# Substitutions in a minibinder against serine acetyltransferase

The target is serine acetyltransferase from Planctomycetia.

Target sequence: MRIRSPEFFWRLSRNLHSRGMRHIAWAVKIGNYLLHRALLPCEASVGNNLTLEHYALGIVIHPNVTIGDDCRIYHHVTIAGETALNSPNGVVIGNRVTLGVNSVIMPRSNTKLTIGDDAIIGAGAVVTRDVPPGAVMIGVPARVQRYRSDLDEHVSPSPIAC

Starting binder: NMEMMMEMAEKMAEQFGGDDGKDLKEEVKEVIEEVKQQAKEDGESPEEAEEEIMVVVIFLMIALMIMIRMKNLQKRLNQ

Here is the predicted structure of the unmutated complex.
Amino acid sequence: MRIRSPEFFWRLSRNLHSRGMRHIAWAVKIGNYLLHRALLPCEASVGNNLTLEHYALGIVIHPNVTIGDDCRIYHHVTIAGETALNSPNGVVIGNRVTLGVNSVIMPRSNTKLTIGDDAIIGAGAVVTRDVPPGAVMIGVPARVQRYRSDLDEHVSPSPIAC
Amino acid sequence: NMEMMMEMAEKMAEQFGGDDGKDLKEEVKEVIEEVKQQAKEDGESPEEAEEEIMVVVIFLMIALMIMIRMKNLQKRLNQ
Repeated sequence: MRIRSPEFFWRLSRNLHSRGMRHIAWAVKIGNYLLHRALLPCEASVGNNLTLEHYALGIVIHPNVTIGDDCRIYHHVTIAGETALNSPNGVVIGNRVTLGVNSVIMPRSNTKLTIGDDAIIGAGAVVTRDVPPGAVMIGVPARVQRYRSDLDEHVSPSPIAC
Repeated sequence: NMEMMMEMAEKMAEQFGGDDGKDLKEEVKEVIEEVKQQAKEDGESPEEAEEEIMVVVIFLMIALMIMIRMKNLQKRLNQ
């Protein structure tokens, strides 16, 4: 038996939400949670070609989030945010960003957090401050370990994100 | 039976909104058609597609049931 991906249901829920069909969008979100154990908000803005590794198991994302194109998010990633949906303090993730297993994006109170294009957030990292483009972040709190020299990012999963 | 389960989901959608129930019923149909279309684009057999649709309908029914119970609870609290 084939099971539709969490990416498909998330995209569907966001499409329905953008068309003002909020009740059914919420239902699709809940269905995605029941099926895949991921909490993927229909209010988020997400670009093209998103990959959610391992069927998005354990991913939890706050609604006030923007994600660019060609991103990869591993299982058990948490993207936190302000409690109010109308808050200007959200998380903005650029293009071609990888969020490693069990990493946490934790904006500080009353701040916007930006992750630059081509960044890699290492497994288990806790990001509390803006991440420069191309940075490889590790640790708690996350710090720049290095900058990428291998920007051919779509060949295989990054070992540091696994 | 997929047709019976689809009819049940649509009937639950009608129960949810009262005046809006008709619109939610059509939205349920749209979700099911999107899944069917994706299965067709993926080259799945009709039998494989029906199995996927049945799963989607089950989870939609559960989500709709939760929404109905939350709406009824909210009405009681507002009284």

All structures and outcomes here come from computation, not from measurement.

## 1. What does V35M do to the starting binder?

Prediction: The mutant underperforms badly in silico. In binder helix 2, V35 rests against target F8. Methionine finds no lasting contact, and binder E34 loses target L12, suggesting that the longer side chain fits poorly.

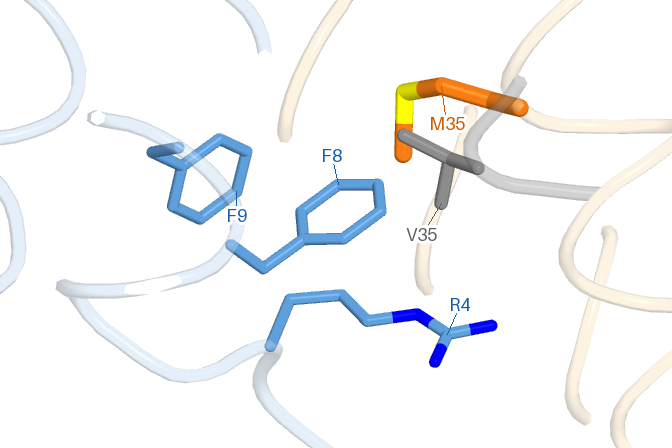
V35M near target R4, F8 and F9, with the old side chain gray, the new one orange and target residues blue. Dashes in these pictures mark polar contacts in a single prediction; the description keeps to bonds found in a majority of the models.

## 2. How does E27S+D42Y+F59L fare?

Prediction: The combination is expected to reduce affinity. Binder S27 keeps target I24 but loses M21. Binder Y42 trades a salt bridge with target R2 for packing against M1 and F8, while L59 keeps target G31 and exchanges L35 for F9. No single substitution can be blamed.

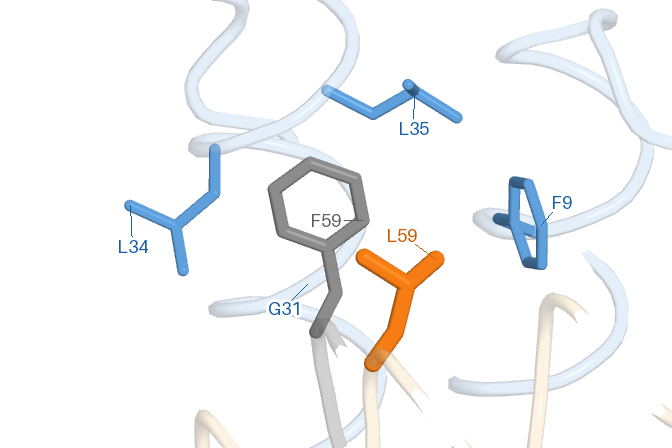
F59L with target F9, G31, L34 and L35.

## 3. What is the effect of F16Y?

Prediction: Predicted binding is essentially unchanged, and the parent stays. F16, in binder helix 1, has no stable target contact here, and tyrosine only grazes target H23.

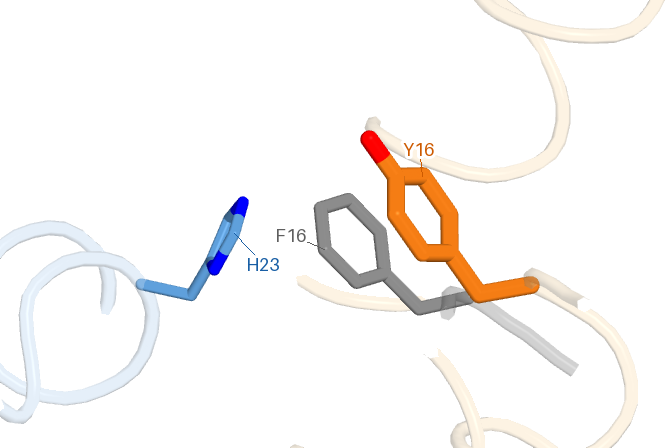
F16Y beside target H23.

## 4. How does L60Y compare with the parent?

Prediction: It is predicted to impair binding. Both side chains reach target I24 from binder helix 3, but in the mutant binder L24 loses its own contact with that residue. The bulky ring may crowd a shared hydrophobic patch.

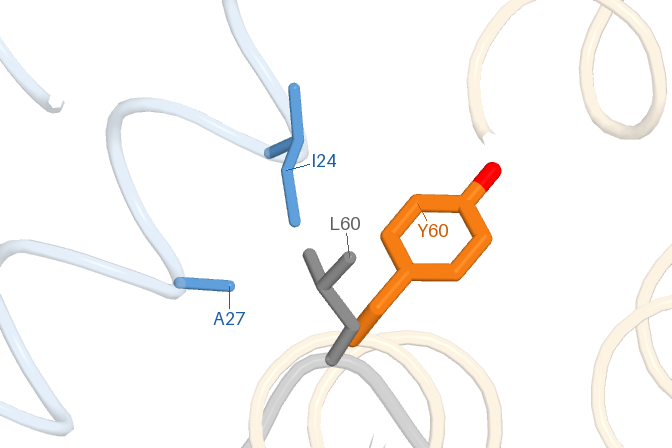
L60Y with target I24 and A27, the old binder overlaid on the new pose.

## 5. What happens with A39E?

Prediction: Predicted binding is sharply reduced. Binder A39 has no steady partner, whereas glutamate meets target F8. Placing a charge against an aromatic ring may cost more than the added contact returns.

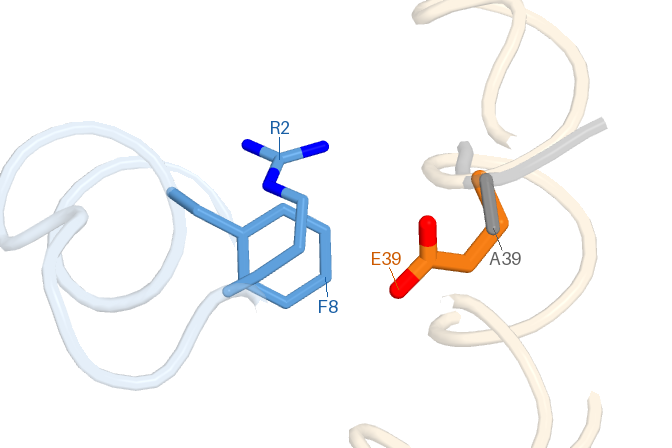
A39E with target R2 and F8, the old binder overlaid on the new pose.

## 6. What does L60S change?

Prediction: It is predicted to be strongly deleterious. Binder L60 lies against target I24, but serine only brushes target A27, and binder E27 also loses target I24. A small polar side chain probably leaves this patch poorly covered.

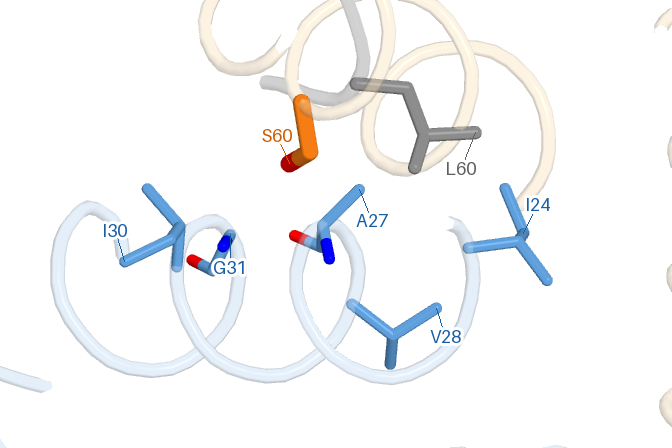
L60S with target I24, A27, V28, I30 and G31.

## 7. How does the binder respond to E52Q?

Prediction: The substitution is predicted to be neutral here and is not kept. Binder E52 skims target R2, I3 and R4, while glutamine settles against target R4 and F8 without an evident advantage.

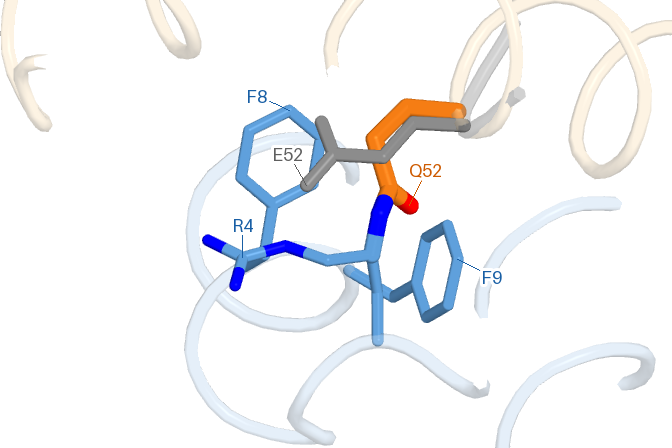
E52Q with target R4, F8 and F9, the old binder overlaid on the new pose.

## 8. What comes of Q38N?

Prediction: The mutant underperforms severely in silico. Binder Q38 leans on target F8. The shorter asparagine might not reach it, but the mutant cannot be placed reliably on the target, so its contacts are unknown.

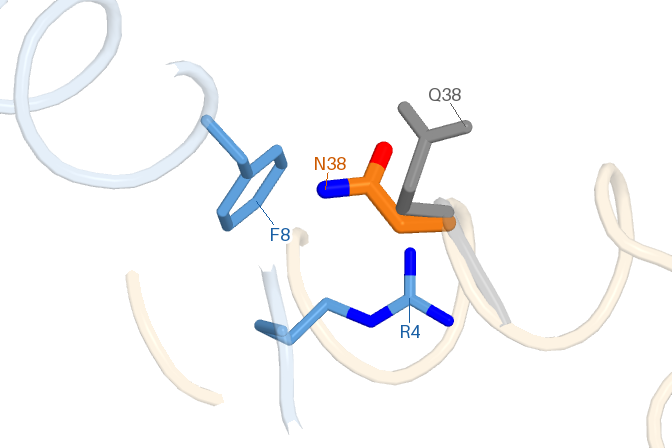
Q38N with target R4 and F8, the mutant overlaid on the parent's pose.

## 9. How does V31A fare?

Prediction: It is predicted to improve binding and becomes the parent. Binder V31 touches target L16 and I24. Alanine keeps only L16, while binder F59 gains target N32. Less bulk may let the helices settle more favorably.

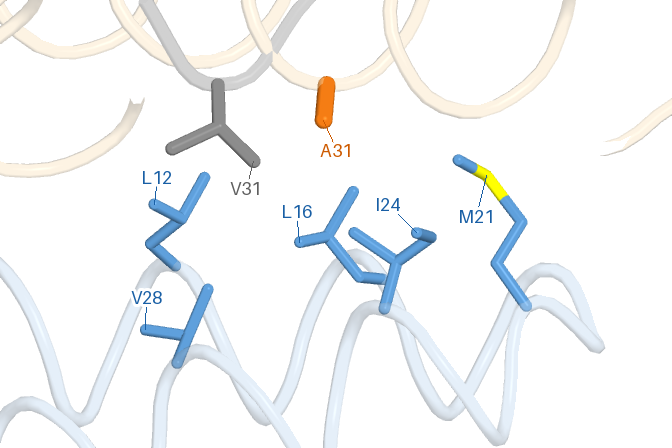
V31A with target L12, L16, M21, I24 and V28.

## 10. What is the effect of Q38M+E44M+A63G?

Prediction: The mutant outperforms the parent in silico, and all three substitutions are carried forward. In this parent, binder Q38 packs against target F8, R11 and L12 and hydrogen-bonds to target N15 and the F8 and L12 backbone. Methionine retains only the packing.

Binder loop position 44 shifts its faint contact from target F8 to M1 and I3. Binder A63 rests on target A27, whereas glycine lightly touches W26, A27, I30 and G31. Binder M67 gains target W26, and binder L60 loses its packing with target I24. The credit cannot be assigned to any one substitution.

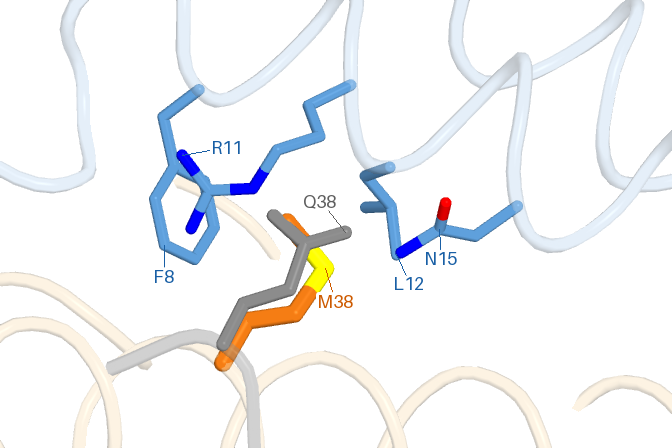
Q38M with target F8, R11, L12 and N15.

## 11. What happens with A39Y?

Prediction: It is expected to reduce affinity. Binder A39 now contacts target I3. Tyrosine meets target F8 instead, and binder I66 gains target I30 and L34. Since glutamate also fares poorly, position 39 may have room only for a small residue.

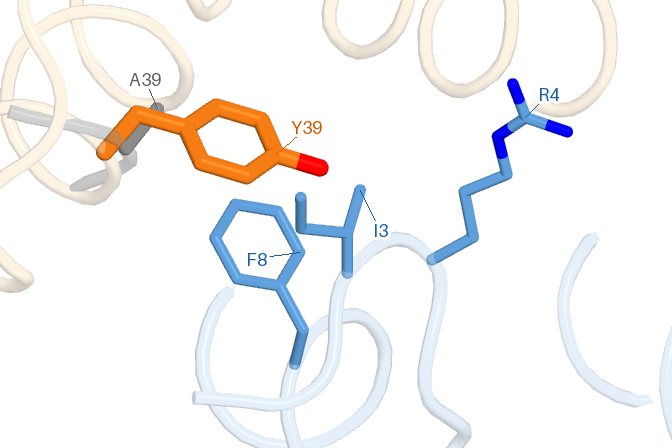
A39Y with target I3, R4 and F8.

## 12. How does V35N compare with the parent?

Prediction: Predicted binding is greatly reduced. Binder V35 contacts target F8 and L12, and asparagine keeps only F8, although binder L60 regains target I24. Together with V35M, this suggests that the site needs a side chain both compact and nonpolar.

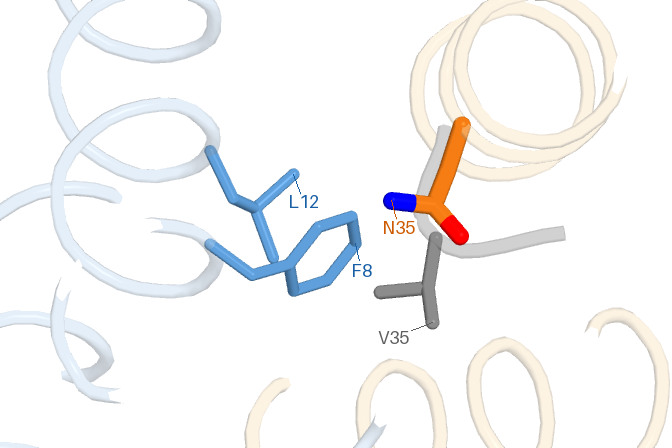
V35N with target F8 and L12.

## 13. What does E52Q do in the current parent?

Prediction: It is expected to enhance affinity and is kept. Binder E52 now forms salt bridges with target R2 and R4 and lies against I3 and R4. Glutamine instead hydrogen-bonds to the target R4 backbone and contacts F8. Binder M44 and E48 gain packing with target M1 and I3, respectively. The same substitution is neutral in mutant 7, so its value appears to depend on the intervening changes.

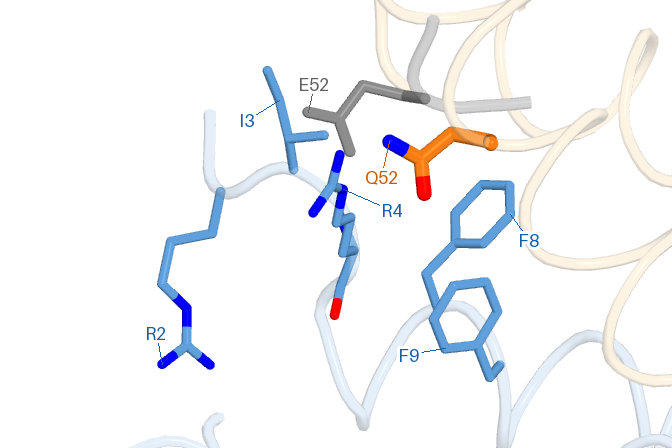
E52Q with target R2, I3, R4, F8 and F9.

## 14. What comes of E30Q?

Prediction: It is predicted to be neutral, so binder E30 stays. Its salt bridge with target R19 becomes a hydrogen bond in the mutant, suggesting that an uncharged polar partner suffices.

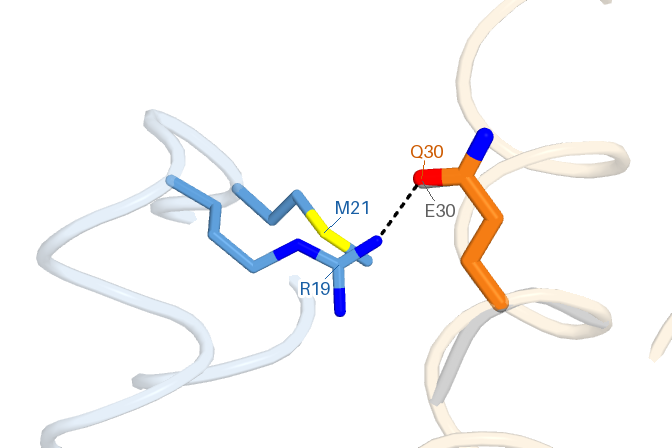
E30Q with target R19 and M21.

## 15. How does the binder respond to L60V?

Prediction: Predicted binding is about the same, and the parent is retained. Binder L60 now only grazes target I24, A27 and V28. Valine sits against target I24, while binder D42 and M44 lose target M1, changes that may offset each other.

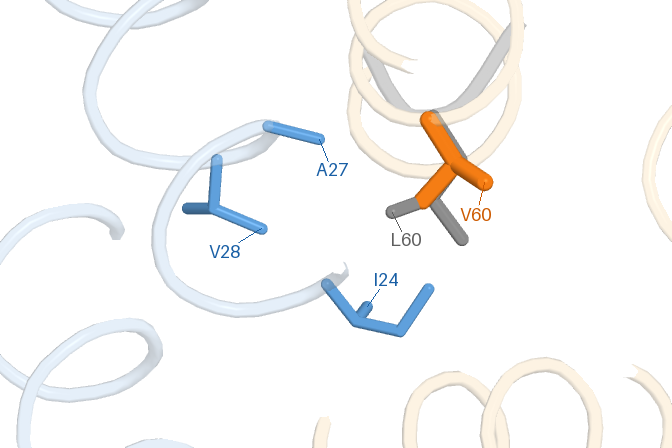
L60V with target I24, A27 and V28.

## 16. What is the effect of L24M?

Prediction: The mutant roughly matches the parent in silico and is not adopted. Like leucine, binder M24 contacts target I24, and its added reach to target H23 brings no clear gain.

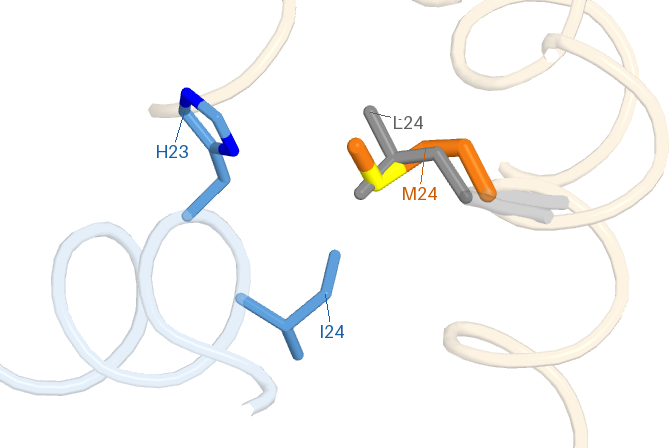
L24M with target H23 and I24.

## 17. How does D42P fare?

Prediction: It is predicted to be deleterious. Binder D42 touches target M1 and forms a salt bridge with R11, and proline keeps neither. Binder E27 and A39 gain contacts, but E34 loses target N15, and M44 loses target M1 and F8. Proline may also distort helix 2.

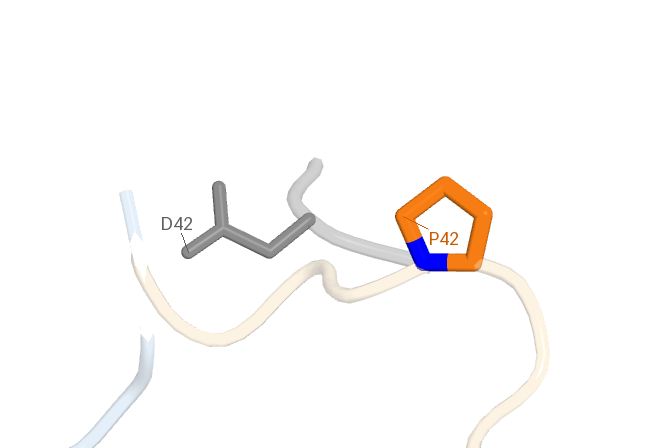
D42P, the old binder overlaid on the new pose, with no target residue close enough to draw.

## What does this target want from a binder?

The best design carries V31A+Q38M+E44M+E52Q+A63G. It far outperforms the starting binder in silico, with a confidently modelled interface.

Final binder: NMEMMMEMAEKMAEQFGGDDGKDLKEEVKEAIEEVKQMAKEDGMSPEEAEEQIMVVVIFLMIGLMIMIRMKNLQKRLNQ

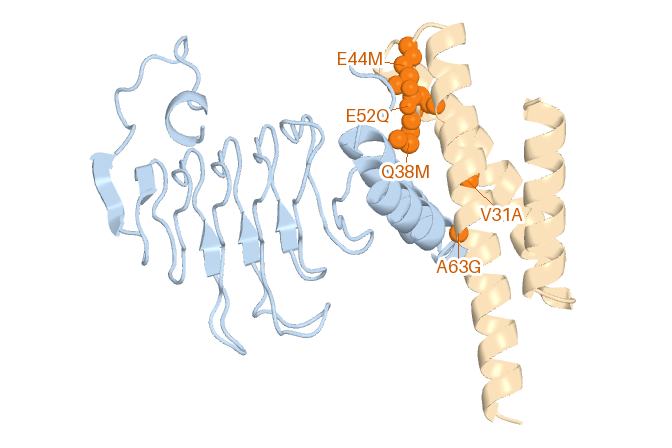
The final complex, with the target pale blue, the binder pale orange and side chains that differ from the start as orange spheres.

The predictions favor nonpolar packing by binder helices 2 and 3. Binder A31, V35, M38, V55 and V56 cover target F8, F9, L12 and L16, while F59 spans target F9, V28, G31, N32 and L35. Binder L24 meets target I24, and I66 and M67 meet target W26. Size seems to matter: alanine is preferred at binder positions 31 and 39, valine at 35, and a medium aliphatic side chain at 60. Binder M38, M44 and G63 are supported only as a group.

Around this core, the predictions favor polar partners for the target's arginines. Binder E30 and E34 pair with target R19, with glutamine also serving at 30. Binder D42 pairs with target R11, and E51 with target R4, whose backbone binder Q52 engages once the other substitutions are present.

On the binder, they argue against long or polar residues at 35, asparagine at 38, bulk or charge at 39, proline at 42, and serine or tyrosine at 60.